# Designing a minibinder against a peptidase C39-like domain

A methionine ends the target chain and lies beside a helix tyrosine, forming a hydrophobic patch near an exposed β-strand. The target is a peptidase C39-like domain-containing protein from the Bacteroidota/Chlorobiota group, and the binder has 63 residues. All structures and binding outcomes here are predictions, and none has been measured.

Target sequence: MKKYPLFALLLFLSCSTEPAEVLPPSSELDIPLLTQSIPSRSWATCGRMIYLYRDTSFTMSECELMSAVRYMQIDCCAQPDSCDTTYTTIGIAAGLSAAVNRAYMQFFGTPPLEQMHEYFHEYHVPILVLTKGSPHESAGHFVVVRGLRFVDEKYNPVMLVNDPLGYFSSEMRYREFQDVCVSAAFLM

Starting binder: MRMELDGNILRIYRDDEDSPRAEIVLPVGPSDLDEDDPDSEVVSDLPGMRVTIRPGSFLVEFL

The predicted pose of the binder on its target:
Amino acid sequence: MKKYPLFALLLFLSCSTEPAEVLPPSSELDIPLLTQSIPSRSWATCGRMIYLYRDTSFTMSECELMSAVRYMQIDCCAQPDSCDTTYTTIGIAAGLSAAVNRAYMQFFGTPPLEQMHEYFHEYHVPILVLTKGSPHESAGHFVVVRGLRFVDEKYNPVMLVNDPLGYFSSEMRYREFQDVCVSAAFLM
Amino acid sequence: MRMELDGNILRIYRDDEDSPRAEIVLPVGPSDLDEDDPDSEVVSDLPGMRVTIRPGSFLVEFL
């Protein structure tokens, strides 16, 4: 009894392979990483990162940016102690956007992945993120997300993170990011 | 998806929800219209969309 026909049939069946998963194109923005000079002021340092990305001739210092954003009309360069306010809501996007007369889009949770990817890839829009907190800003800590890298998983890319304190990883999986993200704003 | 304009705030809802999923805050709103011109409009060009505000209405165009 000949057993060779079964072996030949197995060879033909083994040629059926699924194509590799088609990953979306990675996208990252050339947003400079700045280190915060005062541990409680991540919002101001993140604001400077975004302004420098938009306009490389931007020259405001941290205290000048803080003066431009505050409601109280305080000169934060002359009176730095009067500006030692921690902002812990995504509402700071209003001040950052009003100072340059731009629109913004805010989310009261983690933005949808597809929308973040579209805004990075198609429109080059930086994302300001309020996280659950850091040792210096326990009620909330700001970071900038500057891109998505699709390495191996379509629905769990690597987030590219600029943390002015260096507390959060500069590279986070999207699922890790979902665990720490409180809210976000697309600063258009 | 539903959209509502409240001043310069464009609120974005899922069809079955009362809480917005997102808000777009525009640099201009209905207060920037000429009250005496029924053809007055203000336009915001945003990434991937255009918002046109007219007396009593608004239009969102996706690009």

The binder's third strand initially pairs with the target's, making backbone hydrogen bonds from Glu23 to Gln106 and from Val25 to Tyr104. Alongside, Ala22 rests on Phe107, Ile24 on Met105 and Pro27 on Ala103. Leu46 meets the terminal Met188, while Pro47 lies against Tyr123, Val125 and Met188. Throughout, residues numbered above 100 belong to the target and the rest to the binder.

Each candidate carries one mutation and is compared with the incumbent, the best design so far.

## The rim of the interface

Pro20→Tyr is predicted to weaken binding. The proline, in the loop before the pairing strand, only grazes target Phe108, and with tyrosine the binder cannot be placed reliably. Proline's restraint on the backbone may matter more than its contact.

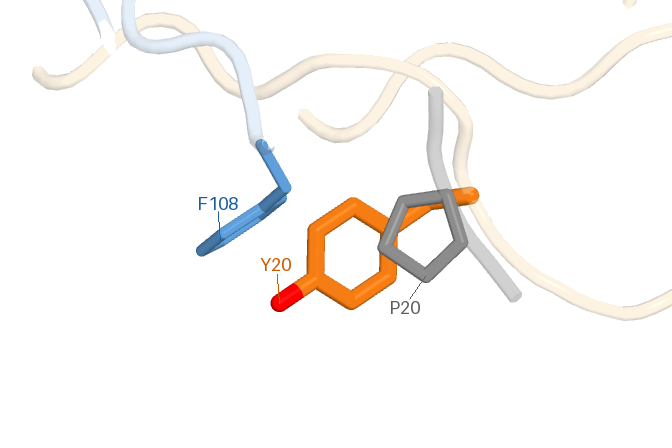
Pro20→Tyr near Phe108, with the old side chain gray, the new one orange and target residues blue. Only one of the repeated predictions is pictured each time, with dashes for its possible hydrogen bonds; some don't hold up in repeat predictions, and the text doesn't count them.

Leu63→Glu leaves computed binding about level. The binder's last residue gives up a faint touch on target Tyr123, while Pro27 gains contact with Asn101. The leucine seems to contribute little, and the starting design stays.

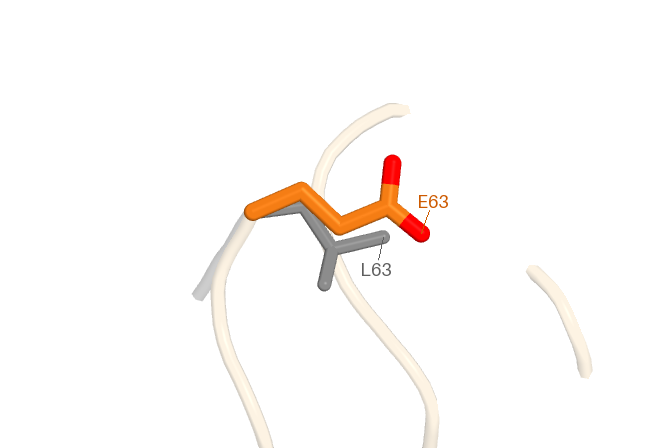
Leu63→Glu, with no target residue near enough to draw.

## The pairing strand and its flanking loops

The Ile24→Met candidate is inferior by the score. Methionine keeps the contact with target Met105 and reaches Met188. Elsewhere, Arg21 gains a backbone hydrogen bond to Phe108 and Pro27 leaves Ala103. Isoleucine, branched at its β-carbon, favors strand geometry and may suit this position better than a flexible chain.

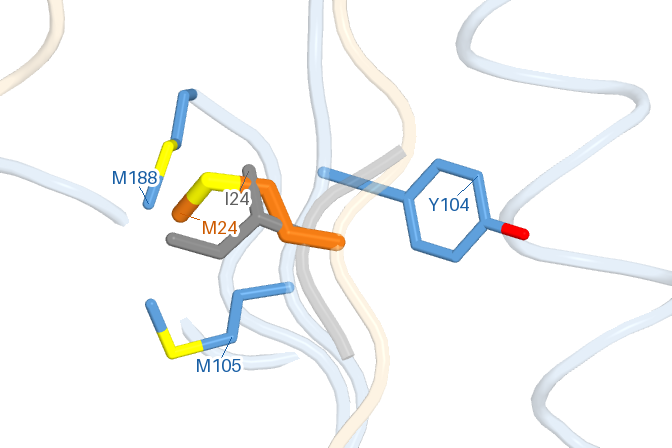
Ile24→Met with target Tyr104, Met105 and Met188.

With Ala22→Leu, computed binding goes down sharply. Alanine sets just a methyl group against target Phe107, and the leucine version has no dependable docking position. There is probably too little room for it between the paired strands.

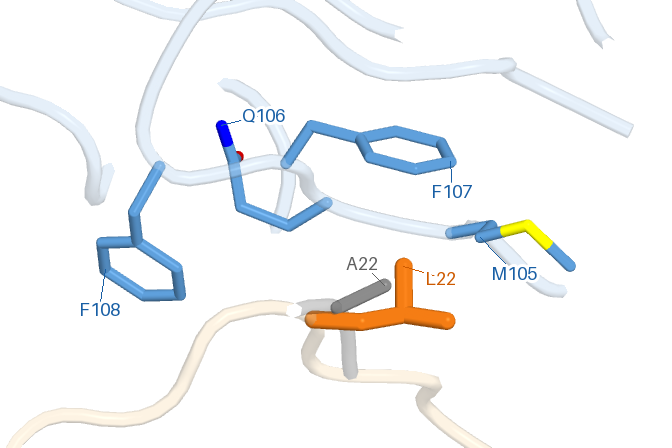
Ala22→Leu beside target Met105, Gln106, Phe107 and Phe108.

Pro20→Trp is predicted to bind much more weakly. As with tyrosine, the light touch on target Phe108 gives way to an uncertain placement. Both mutations exchange a rigid loop residue for a bulky aromatic, so either lost rigidity or added size could be responsible.

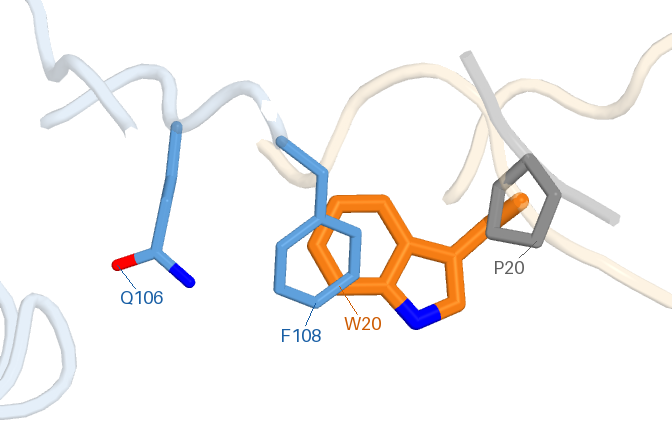
Pro20→Trp near target Gln106 and Phe108.

Pro27→Val is predicted to strengthen binding greatly, and it becomes the incumbent. In the loop just past the strand, proline lies on target Ala103, whereas valine sits against Asn101 and Arg102. A compact side chain with a freer backbone may let the binder settle onto this target loop.

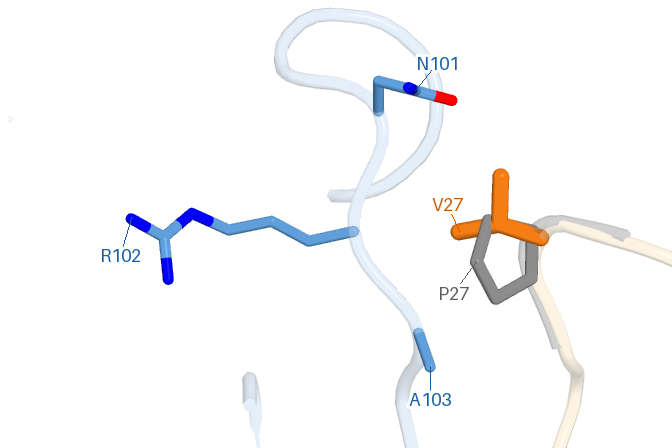
Pro27→Val with target Asn101, Arg102 and Ala103.

Val27→Tyr is far inferior by the score. Tyrosine keeps target Asn101 but loses Arg102, and a new hydrogen bond from the Pro47 backbone to Tyr119 does not compensate. Since tyrosine also lacks proline's constraint, valine's advantage probably depends on its size and shape. Val27 stays.

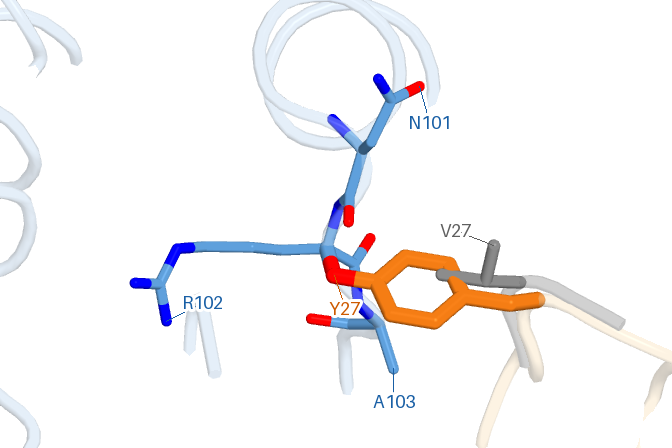
Val27→Tyr with target Asn101, Arg102 and Ala103.

Ile24→Met, now combined with Val27, is again predicted to weaken binding. Methionine once more adds target Met188 to the Met105 contact, this time with no loss elsewhere. The repeat points to position 24 itself as the cause and shows that touching more residues need not help.

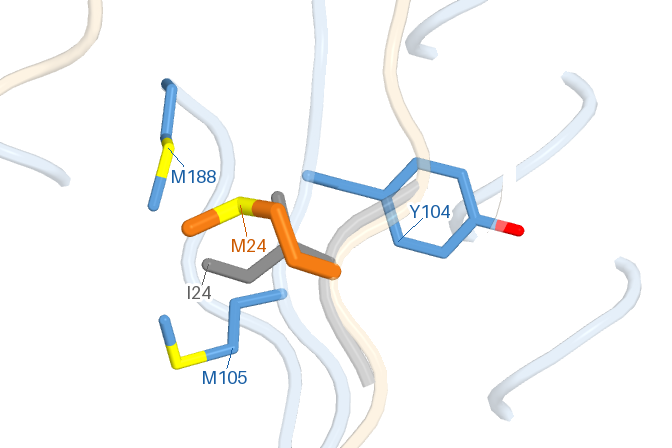
Ile24→Met in the Val27 binder, with target Tyr104, Met105 and Met188.

Glu23→His makes little difference to the score, so glutamate is retained. Histidine preserves the backbone bond to target Gln106 and the contact with Phe108, but loses glutamate's additional hydrogen bond to Gln106. Arg21 meanwhile gains a backbone bond to Phe108. The lost bond is apparently dispensable or replaceable.

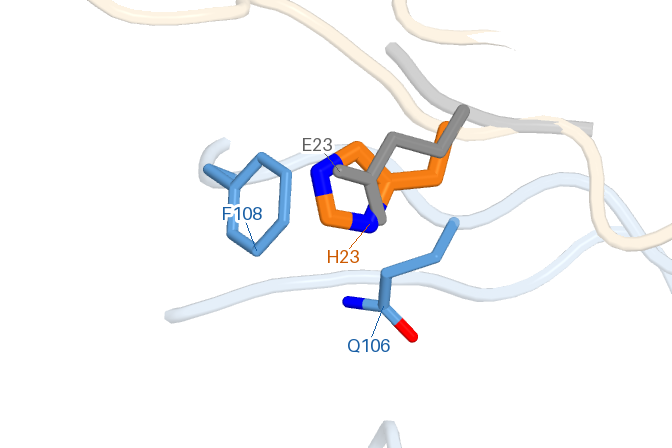
Glu23→His with target Gln106 and Phe108.

Computed binding goes down with Ala22→Ile. Isoleucine touches target Met105 as well as Phe107, but the binder shifts, acquiring backbone hydrogen bonds from Arg21 to Phe108 and from Pro47 to Tyr119. Together with the leucine result, this suggests that extra bulk here displaces the binder.

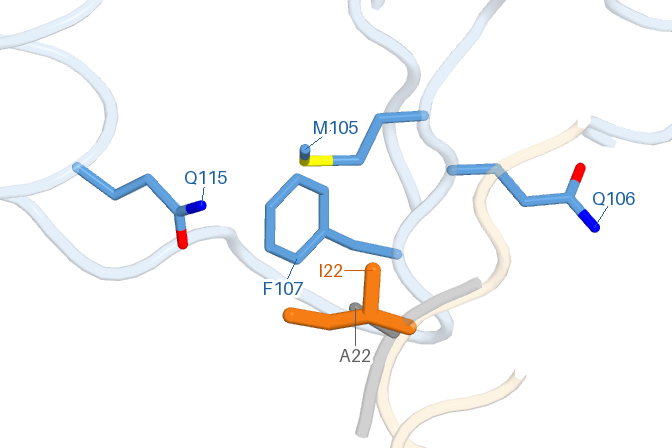
Ala22→Ile with target Met105, Gln106, Phe107 and Gln115.

## The helix patch and the surrounding surface

Gly48→Trp is predicted to weaken binding severely. Glycine follows Pro47 in a loop and just brushes target Tyr123. With tryptophan, no trustworthy arrangement emerges. The large ring may crowd the patch, or the loop may need a backbone conformation that glycine adopts easily.

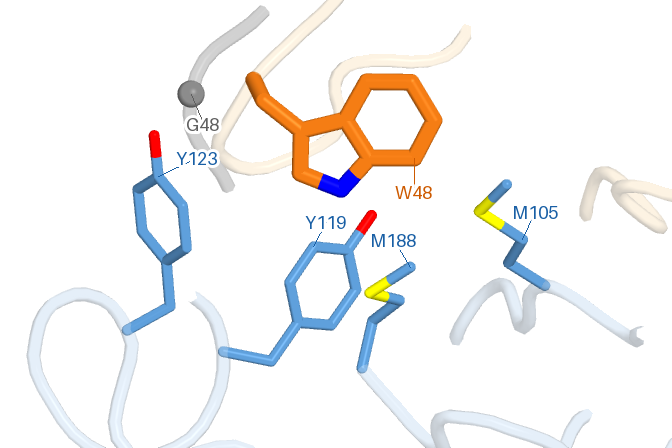
Gly48→Trp with target Met105, Tyr119, Tyr123 and Met188.

Arg21→Tyr is predicted to bind more tightly and takes over as the incumbent, which now carries Tyr21 and Val27. At the start of the pairing strand, arginine only skims target Gln106, Phe107, Phe108 and Pro112. Tyrosine lies firmly against Phe107, plausibly because its flat ring covers an aromatic surface better than a mobile, charged chain does.

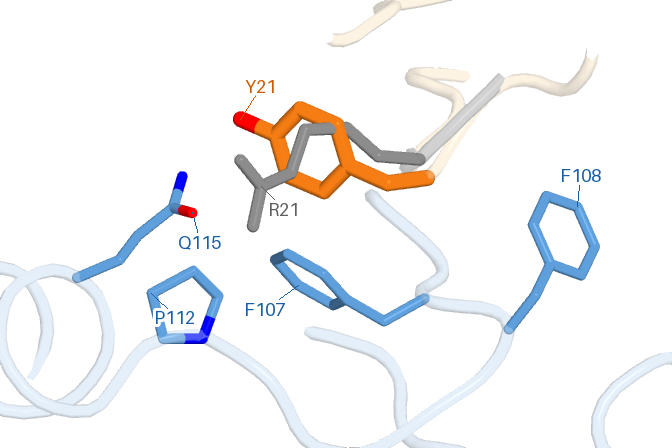
Arg21→Tyr with target Phe107, Phe108, Pro112 and Gln115.

Computed binding barely moves with Glu35→Pro, and the mutation is not kept. Neither residue makes lasting contact with the target from this binder loop, consistent with a position outside the interface.

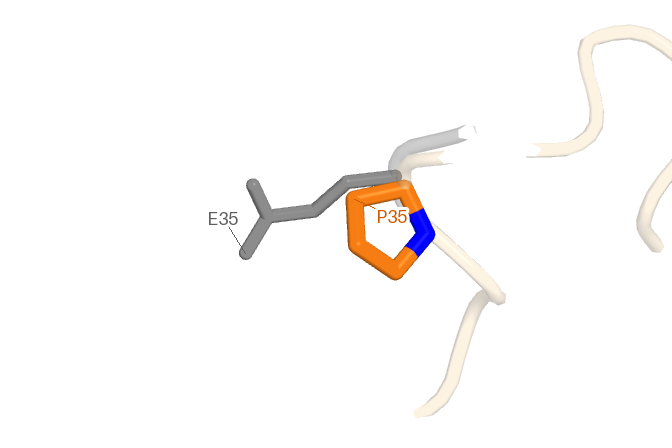
Glu35→Pro, with no target residue close enough to show.

## The strand pairing and its supports

The Glu23→Arg candidate is far inferior by the score. Glutamate bonds to target Gln106 and lies on Phe108, whereas the arginine variant has no well-defined position. Because histidine is tolerated, negative charge seems unnecessary, but a long, positively charged chain may fit poorly.

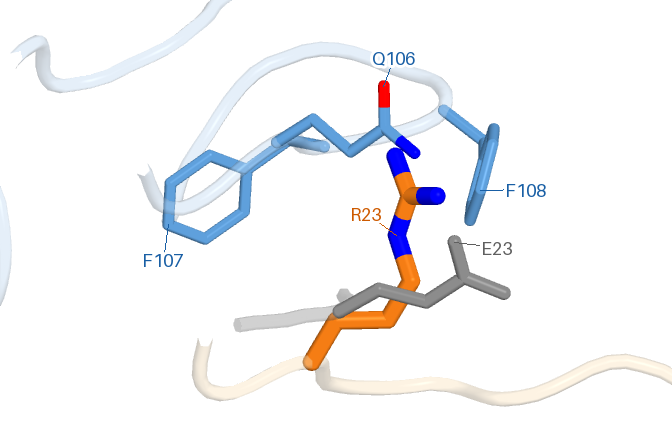
Glu23→Arg laid onto the earlier design's pose, with target Gln106, Phe107 and Phe108.

Glu23→Thr also sends computed binding steeply down. The binder shifts, and residue 23 loses its hold on target Gln106 and Phe108. Threonine generally suits strands, but it may be too short to cover Phe108 as glutamate and histidine do.

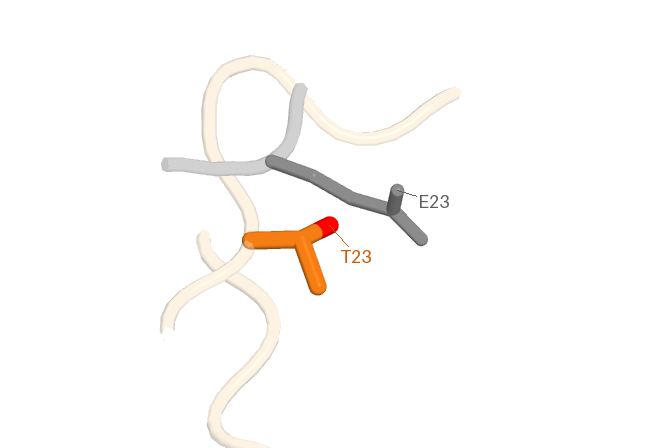
Glu23→Thr, with the old binder laid onto the new pose and no target residue in range.

For Pro47→Met, the prediction is much weaker binding. Proline nestles against target Tyr123, Val125 and Met188, while methionine makes no persistent contact and the binder moves. Hydrophobicity alone seems insufficient, and the ring probably both fits the patch and shapes the loop.

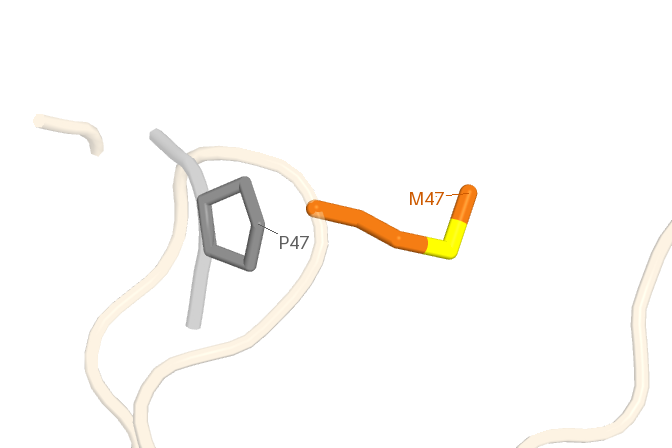
Pro47→Met, with the old binder laid onto the new pose and no target residue drawn.

Leu26→Ile is predicted to weaken binding substantially. Both residues, located just after the strand, make only glancing contact with target Ala103, so the contacts do not explain the result.

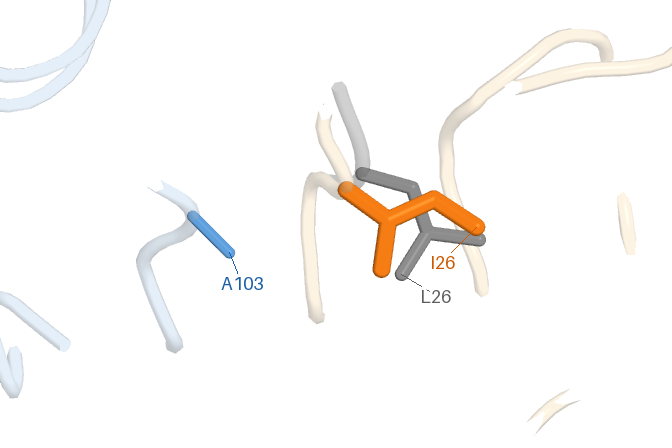
Leu26→Ile near target Ala103.

Val25→Lys lowers computed binding by a wide margin. Valine both bonds to the backbone of target Tyr104 and rests against that residue. Lysine keeps neither interaction, and the binder docks differently. Although any side chain leaves the backbone available here, valine's branched, nonpolar shape probably holds the pairing in place.

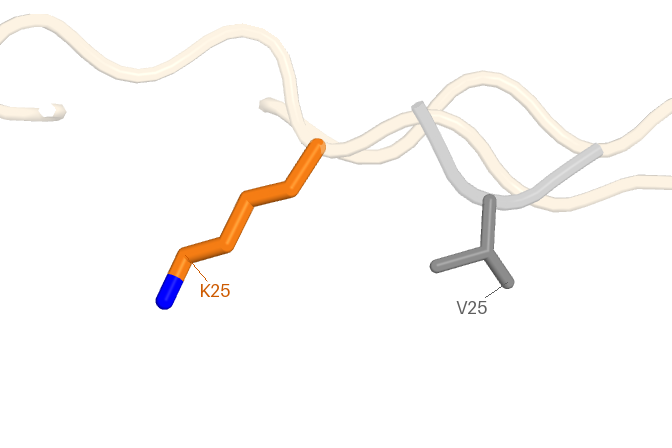
Val25→Lys, with the old binder laid onto the new pose and no target residue nearby.

## What the target asks of a binder

The best design carries Pro27→Val and Arg21→Tyr. It is far superior to the starting binder by the score, and its interface is predicted with confidence.

Final binder: MRMELDGNILRIYRDDEDSPYAEIVLVVGPSDLDEDDPDSEVVSDLPGMRVTIRPGSFLVEFL

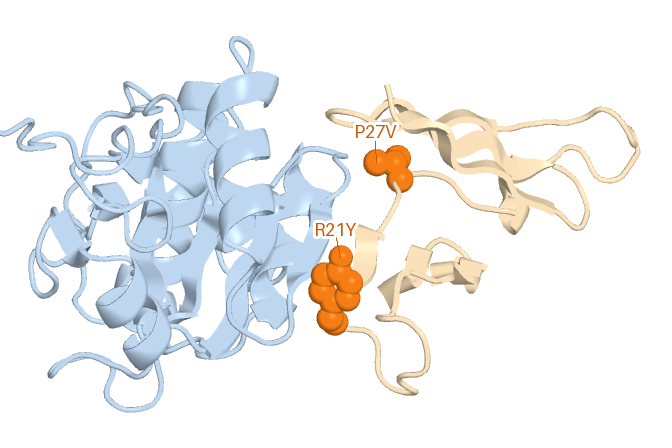
The final complex, with the target pale blue, the binder pale orange and the side chains that differ from the start as orange spheres.

The predictions favor a binder strand that pairs with target Tyr104 and Gln106 and presents closely fitted side chains. Target Phe107 is best served by aromatic Tyr21 beside small Ala22. Position 23 accepts glutamate or histidine against Phe108, while branched, nonpolar Ile24 and Val25 suit Met105 and Tyr104. Compact Val27 meets Asn101 and Arg102. At the patch formed by Tyr123, Val125 and Met188, the predictions favor rigid Pro47, with the unmutated Leu46 alongside.

They disfavor large aromatics at binder positions 20, 27 and 48, extra bulk at 22, arginine or threonine at 23, methionine at 24 or 47, lysine at 25 and isoleucine at 26. Positions 35 and 63 tolerate the mutations tried. Overall, the predicted gains come from improving the fit at the two ends of the pairing strand while leaving its middle intact.